Student: The target is a DNA-binding MarR family transcriptional regulator from Arthrobacter.

Target sequence: MERPIGFWLALVDRLITDQFNAAMEEHGVTRRQWQLLNVLAETPATTTQLAEAFPDAVIEPSTGGAVAGESPPEETTGEDIAELTESRWISLDDGSYSLTDLGRSSVLKLTEIVERNRDLIAEGISPAEYEATLDVLRRMASNLGWDDTEQ

Starting minibinder: SPERRAREGFARARRLLREQGRLTPAQFARVARDARANPELAIRIFSESLAAARDPRLAAEYYRRAMRLQLDLGNDRMMDTLRRIYRDWLASQ

This is the structural model for those sequences.
């Protein structure tokens, strides 16, 4: 059986995501910490709001996976928040956390570092092939009802 | 002065290693920050803390704090150096 396009799209998307998260970890930021930083880049949030945003990611650190359902999300989120606060990337104000100016600057630097490391995706693929692939994907999205102007 | 703070931070790190066997993540963060103006001492604090840790989880805590500090400082060369030290340490485990 030939593998359909949906198989390839899901695989490539997962590999791109995994590469991005690995690059974050290589620069001293865990996947969960990166996710927390991105939420705070949009709006300030309480510890409870952050824990609710990442229920599955909260479970593993202190006890191993075997007891995952018992750990309260706030304790694991609290450890990540304490670490990011220690680094001065986030701060507490009136019960809510938000990115500091240092945190925003650092998130931008990390994003640039990861973007520079993306060249592996295009290795052995000409610019023309890459452009054609993007065009085909955009047309498929349009056929399925996506409208770029609704951003 | 920044240089005296670095030497005092390094001395504190060495004393804590003798007394406790290893640094807590918070102790490491403090001495790493104190040593930030002196790259040689910052590298030694990181290397000696890793060598004493013998625990990949604790080593990862040191690595995150060291890397974030250098990211804040914009010191790409130091980030490259610390990354190589950490990878070598992991490979030796």
């Amino acid at each position: 059986m030939e593998r359909p396009i949906g198989f390839w799209l899901a695989l490539v998307d997962r590999l791109i995501t995994d590469q991005f998260n690995a690059a974050m970890e290589e620069h001293g930021v865990t996947r969960r910490q990166w996710q927390l930083l991105n939420v705070l880049a949009e709006t300030p949030a309480t510890t409870t709001q952050l824990a609710e945003a990442f229920p599955d990611a909260v479970i593993e650190p202190s006890t191993g996976g075997a007891v995952a359902g018992e750990s309260p999300p706030e304790e694991t989120t609290g450890e990540d928040i304490a670490e990011l606060t220690e680094s001065r990337w986030i701060s507490l104000d009136d019960g809510s956390y938000s990115l500091t100016d240092l945190g925003r600057s650092s998130v931008l630097k990390l994003t640039e570092i990861v973007e520079r490391n993306r060249d592996l995706i295009a290795e052995g693929i000409s610019p023309a092939e890459y452009e054609a692939t993007l065009d085909v994907l955009r047309r498929m999205a349009s056929n399925l009802g996506w409208d770029d102007t609704e951003q | 002065s920044p240089e005296r703070r670095a030497r005092e931070g390094f001395a504190r790190a060495r004393r804590l290693l003798r007394e406790q066997g290893r640094l807590t993540p918070a102790q490491f963060a403090r001495v790493a920050r104190d040593a930030r103006a002196n790259p040689e001492l910052a590298i030694r604090i990181f290397s000696e803390s890793l060598a004493a840790a013998r625990d990949p989880r604790l080593a990862a805590e040191y690595y995150r704090r060291a890397m974030r500090l250098q990211l804040d400082l914009g010191n790409d060369r130091m980030m490259d150096t610390l990354r190589r030290i950490y990878r070598d340490w992991l490979a030796s485990q």

Tutor: The structures and binding effects, however plausible, are all computed rather than measured.

Student: Which way does the binder mutation Y63->R shift affinity?

Tutor: Downward; predicted affinity drops sharply. In the parent, meaning the best design so far, Y63 on helix 4 hydrogen-bonds to the backbone of target E26. With arginine, no reliable binding arrangement emerges, so a nearby acid apparently doesn't guarantee that positive charge helps.

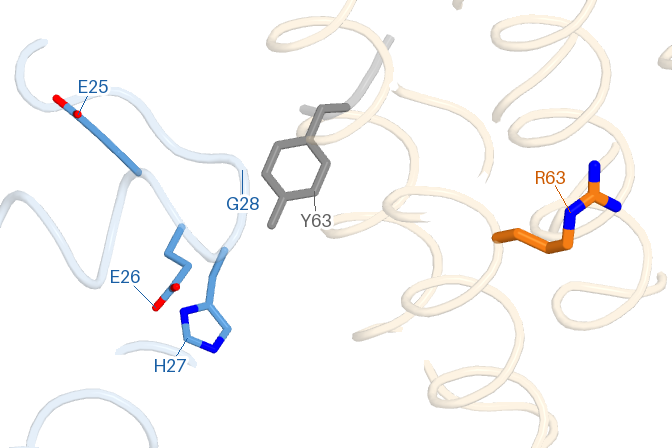
Y63->R overlaid on the parent's pose near target E26 and H27, with the old side chain gray, the new one orange and target residues blue. The close-ups each come from a single predicted structure, whose polar contacts are dashed; only those that persist from model to model count as bonds in the text.

Student: Could R68->S boost binding?

Tutor: No, it is predicted to reduce binding greatly. R68, on helix 4, forms a salt bridge with target E83, rests against W89, and hydrogen-bonds to S87 and the G28 backbone. The variant's placement is uncertain; serine is probably too short to reach these partners, and it lacks the charge.

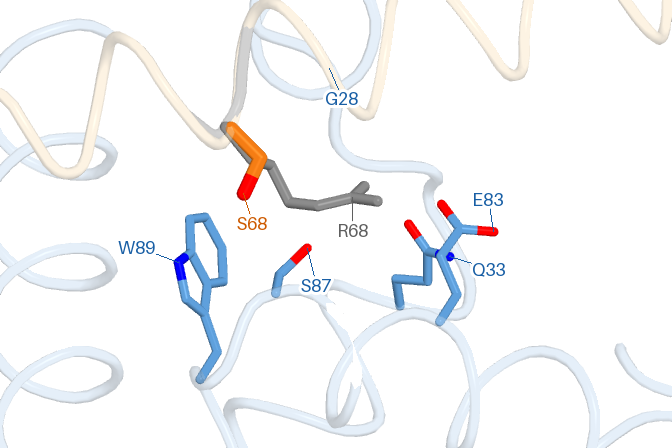
R68->S overlaid on the parent's pose, with target G28, E83, S87 and W89.

Student: Would Y63->W disrupt binding?

Tutor: Yes, predicted binding weakens. Tryptophan lies against target E26, and the backbone hydrogen bond moves from E26 to E25. Binder R68 also gains contact with target V29. The larger ring may fit less comfortably, but these contacts don't clearly explain the loss.

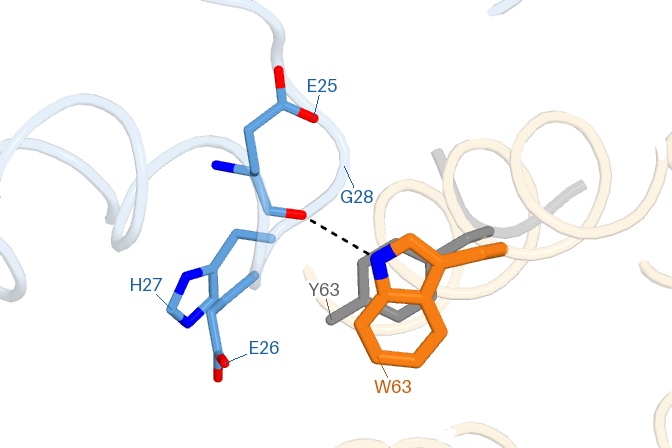
Y63->W beside target E25, E26, H27 and G28.

Student: True or false: the D72->Y variant binds less tightly than the parent.

Tutor: True, it is predicted to bind less tightly. D72, on helix 4, hydrogen-bonds to target W89 and S106 and touches L102. The variant has no dependable placement, which suggests that a bulky ring can't replace a compact hydrogen-bond acceptor here.

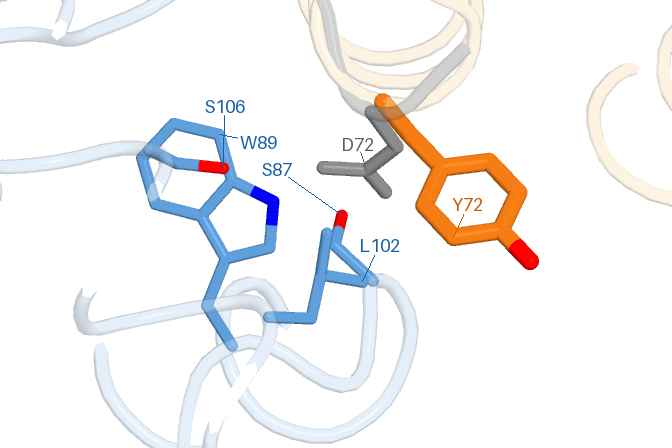
D72->Y with target W89, L102 and S106.

Student: Does the R65->L variant bind the target more tightly than the parent?

Tutor: No; modelled binding is far weaker. From helix 4, R65 makes salt bridges with target E83 and E86. Leucine can't pair with those acids, which may be why the variant finds no convincing position on the target.

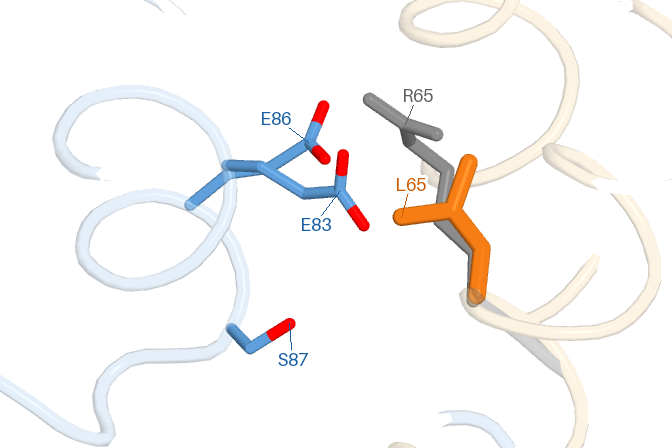
R65->L overlaid on the parent's pose, with target E83, E86 and S87.

Student: Does L71->Y outperform the parent at binding?

Tutor: No, it underperforms badly in the prediction. L71, also on helix 4, nestles against target W89, K109 and L110, and its backbone hydrogen-bonds to K109. The tyrosine complex is poorly defined; perhaps this largely greasy patch can't accommodate a long ring with a polar tip.

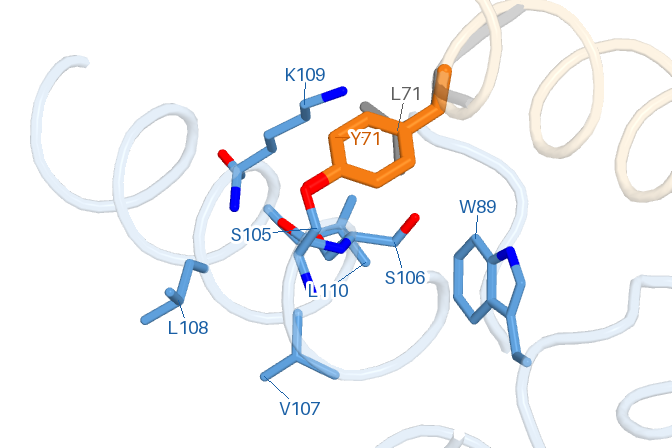
L71->Y overlaid on the parent's pose, with target W89, K109 and L110.

Student: Predict the direction in which M67->L shifts affinity.

Tutor: Upward; affinity is expected to rise, and this variant becomes the parent. Methionine at this helix 4 position touches only target H27, whereas leucine meets E26, H27 and G28, so its branched shape seems to fit better. Elsewhere, binder A29 gains contact with target E86. Binder Y63 loses its hydrogen bond to target E26, suggesting that this bond alone doesn't explain the preference for tyrosine.

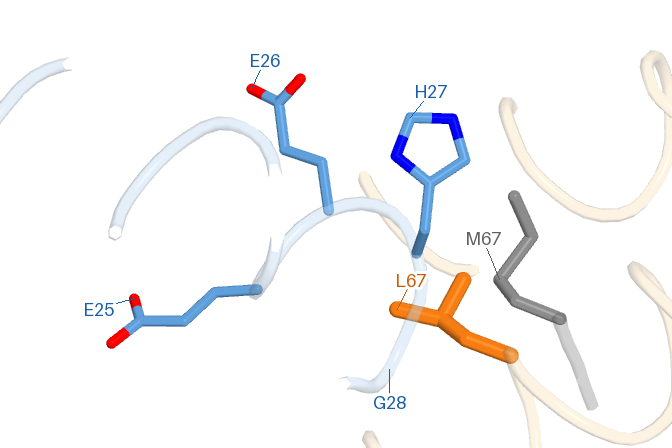
M67->L beside target E26, H27 and G28.

Student: Could L67->Q strengthen binding?

Tutor: No, computed binding weakens severely. Leucine's fit against target E26, H27 and G28 gives way to an uncertain complex. Glutamine is roughly similar in size to methionine and leucine, so its polarity is the likelier problem.

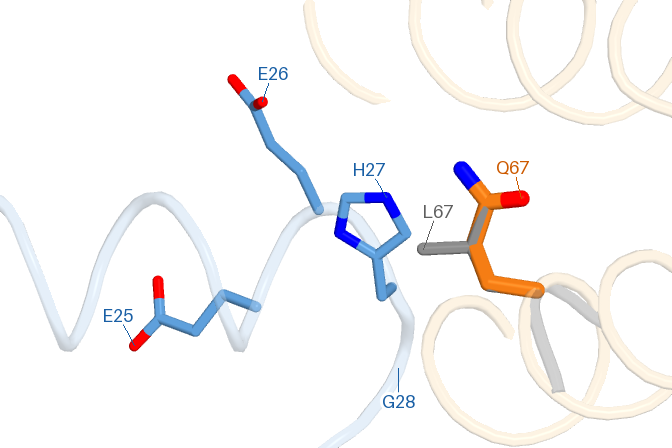
L67->Q overlaid on the parent's pose, with target E26, H27 and G28.

Student: Would R68->K disrupt binding?

Tutor: No, it enhances predicted binding and joins M67->L in the parent. Lysine keeps the salt bridge to target E83, the hydrogen bond to the G28 backbone and the contact with W89, while trading a hydrogen bond to S87 for one to Q33. Binder R64 also gains packing against target E83. Unlike serine, lysine retains reach and charge, and its smaller tip may suit the site better than arginine's.

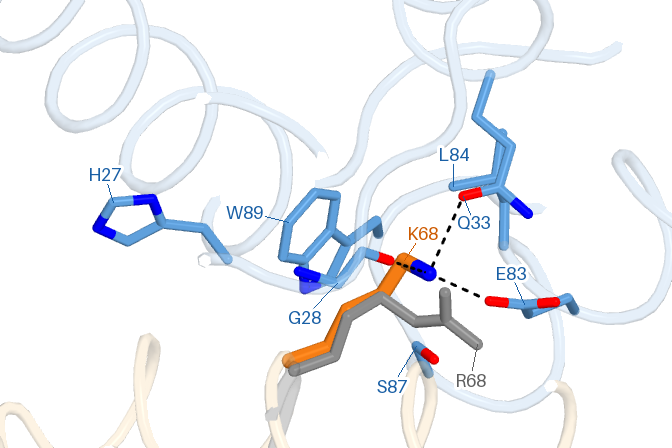
R68->K among target G28, Q33, E83, S87 and W89.

Student: True or false: the D88->E variant binds less tightly than the parent.

Tutor: False; computed binding is roughly equal, so D88 stays. Neither acid at this helix 5 position makes lasting contact with the target, so the extra length presumably has little to act on.

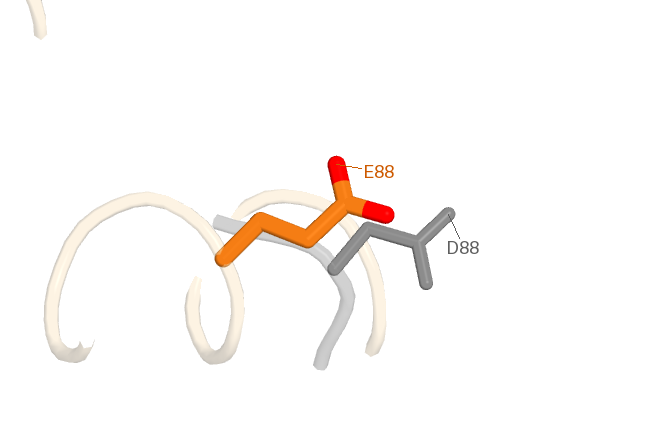
D88->E, with no target residue near enough to draw.

Student: Does the T81->R variant hold the target more tightly than the parent?

Tutor: No; binding is expected to be much weaker. T81, on helix 5, has no persistent target contact, yet with arginine the binder can't be placed reliably. The contacts don't explain this. A long, charged side chain might disturb the binder's own fold, but that is conjecture.

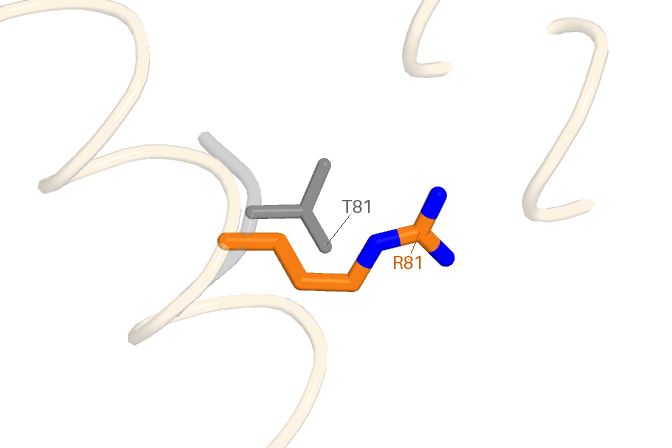
T81->R, with no target residue within drawing range.

Student: Does K68->P outperform the parent?

Tutor: No, it falls far behind in predicted binding, with no trustworthy pose. Proline can't reproduce lysine's bonds to target G28, Q33 and E83. It also lacks the backbone amide hydrogen that helices rely on, so it may distort helix 4.

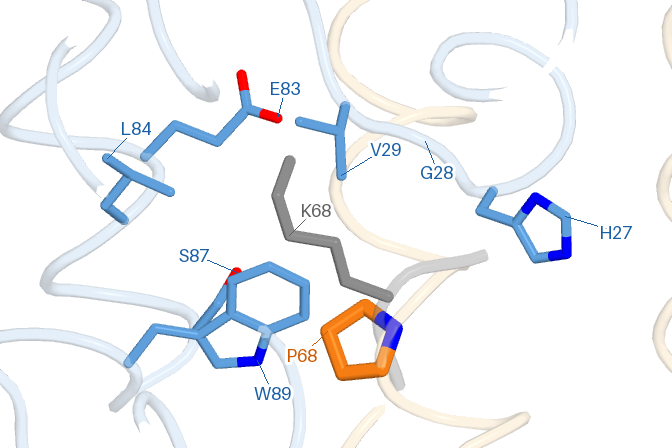
K68->P overlaid on the parent's pose, with target G28, E83 and W89.

Student: Which way does F10->Y move affinity?

Tutor: Neither way; predicted affinity is about unchanged, and F10 stays. Neither ring at this helix 1 position engages the target consistently, and the added hydroxyl appears to be tolerated.

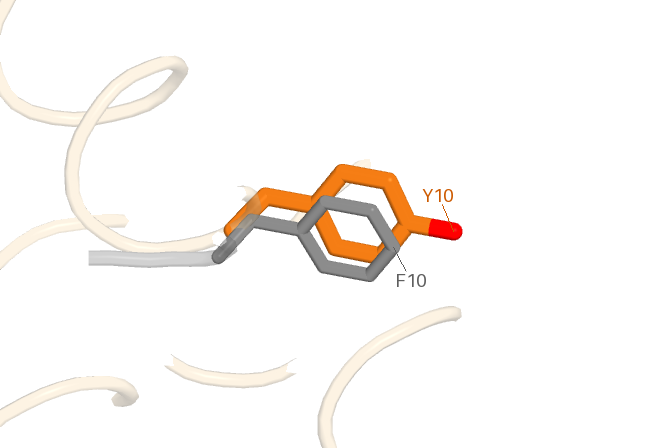
F10->Y, with no target residue close enough to show.

Student: Could L71->V boost binding?

Tutor: No, binding is expected to stay about level, so the parent keeps leucine. Valine still touches target W89 and L110, gives up K109, and picks up H27 and S106. Meanwhile, binder D72 loses its hydrogen bonds to target W89 and S106, so gains and losses may cancel. Taken with the tyrosine result, this suggests the position suits modest aliphatic side chains.

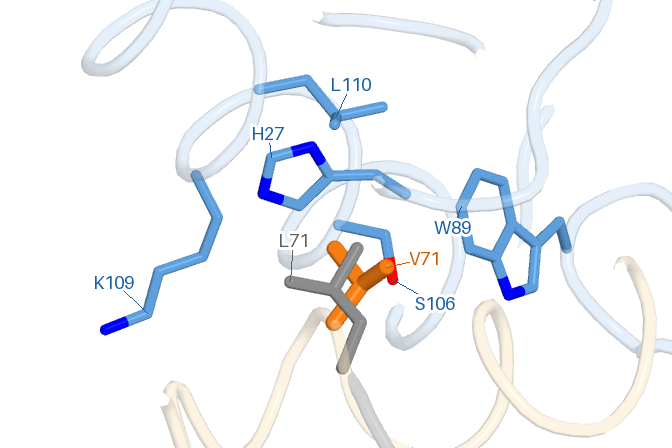
L71->V among target H27, W89, S106, K109 and L110.

Student: Would E61->Q disrupt binding?

Tutor: No, it improves modelled binding and is carried forward. E61, on helix 4, has no stable target contact in the parent, and in the starting design it lies near the like-charged target E83. Glutamine hydrogen-bonds to target E75, and binder R57 gains a salt bridge to that same residue. Removing a negative charge plausibly eases the approach to this acidic surface.

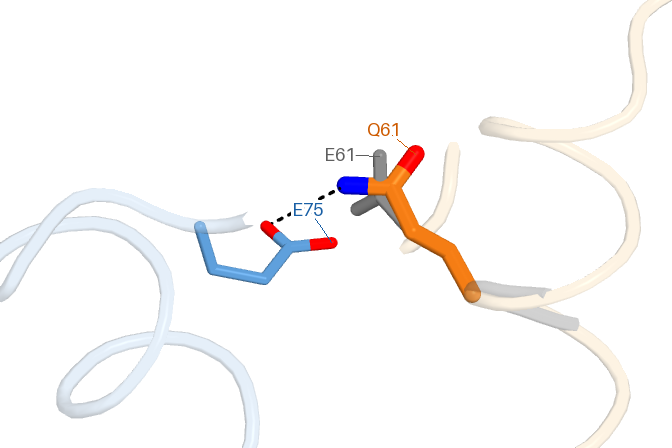
E61->Q beside target E75.

Student: True or false: the R33->Q variant binds less tightly than the parent.

Tutor: False; predicted binding is about the same, and R33 stays. From helix 2, arginine hydrogen-bonds to the backbone of target S87 and leans against the like-charged target R88. Glutamine only grazes R88, so relief from repulsion may offset the lost contacts.

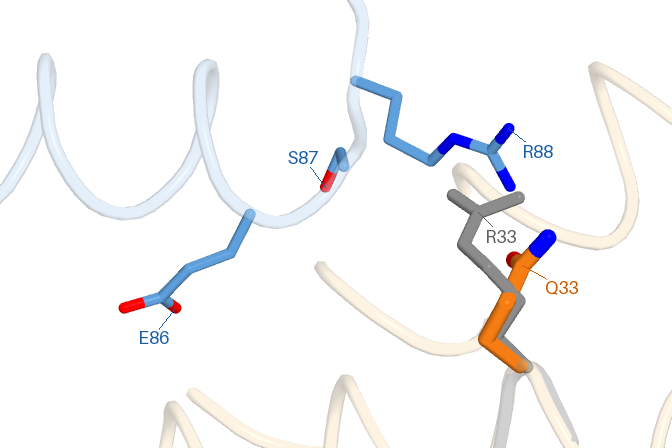
R33->Q near target E86, S87 and R88.

Student: Which design is best overall?

Tutor: The one combining M67->L, R68->K and E61->Q. It is predicted to bind far better than the starting design, and its interface is modelled with confidence.

Final sequence: SPERRAREGFARARRLLREQGRLTPAQFARVARDARANPELAIRIFSESLAAARDPRLAAQYYRRALKLQLDLGNDRMMDTLRRIYRDWLASQ

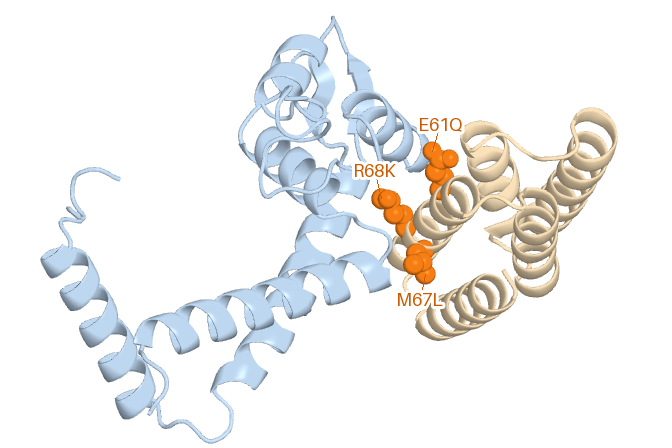
The whole final complex, with the target pale blue, the binder pale orange and side chains that differ from the start as orange spheres.

Student: What does this target want from a binder?

Tutor: The predictions favor an interface carried by helix 4, with positive side chains facing the target's acids. Binder R57 pairs with target E75 and E79, binder R64 with target E75 and E83, and binder R65 with target E83 and E86. At binder position 68, lysine does best of the residues tried, and at 61, neutral glutamine beats glutamate. From helix 5, binder M79 and R83 add contacts with target H27 and E26, though no variant tests them, or R57 and R64.

They also favor compact nonpolar side chains: leucine at binder position 67 against target H27 and G28, and leucine or valine at 71 against target W89 and L110. Tyrosine is the preferred residue tried at binder position 63, as is aspartate at 72.

The predictions argue against removing the charge at binder position 65 or 68, putting a polar residue at 67, introducing bulky rings at 71 or 72, or placing proline within helix 4. They also disfavor arginine at 63 and 81, so positive charge seems to help only where it is well placed to meet a partner.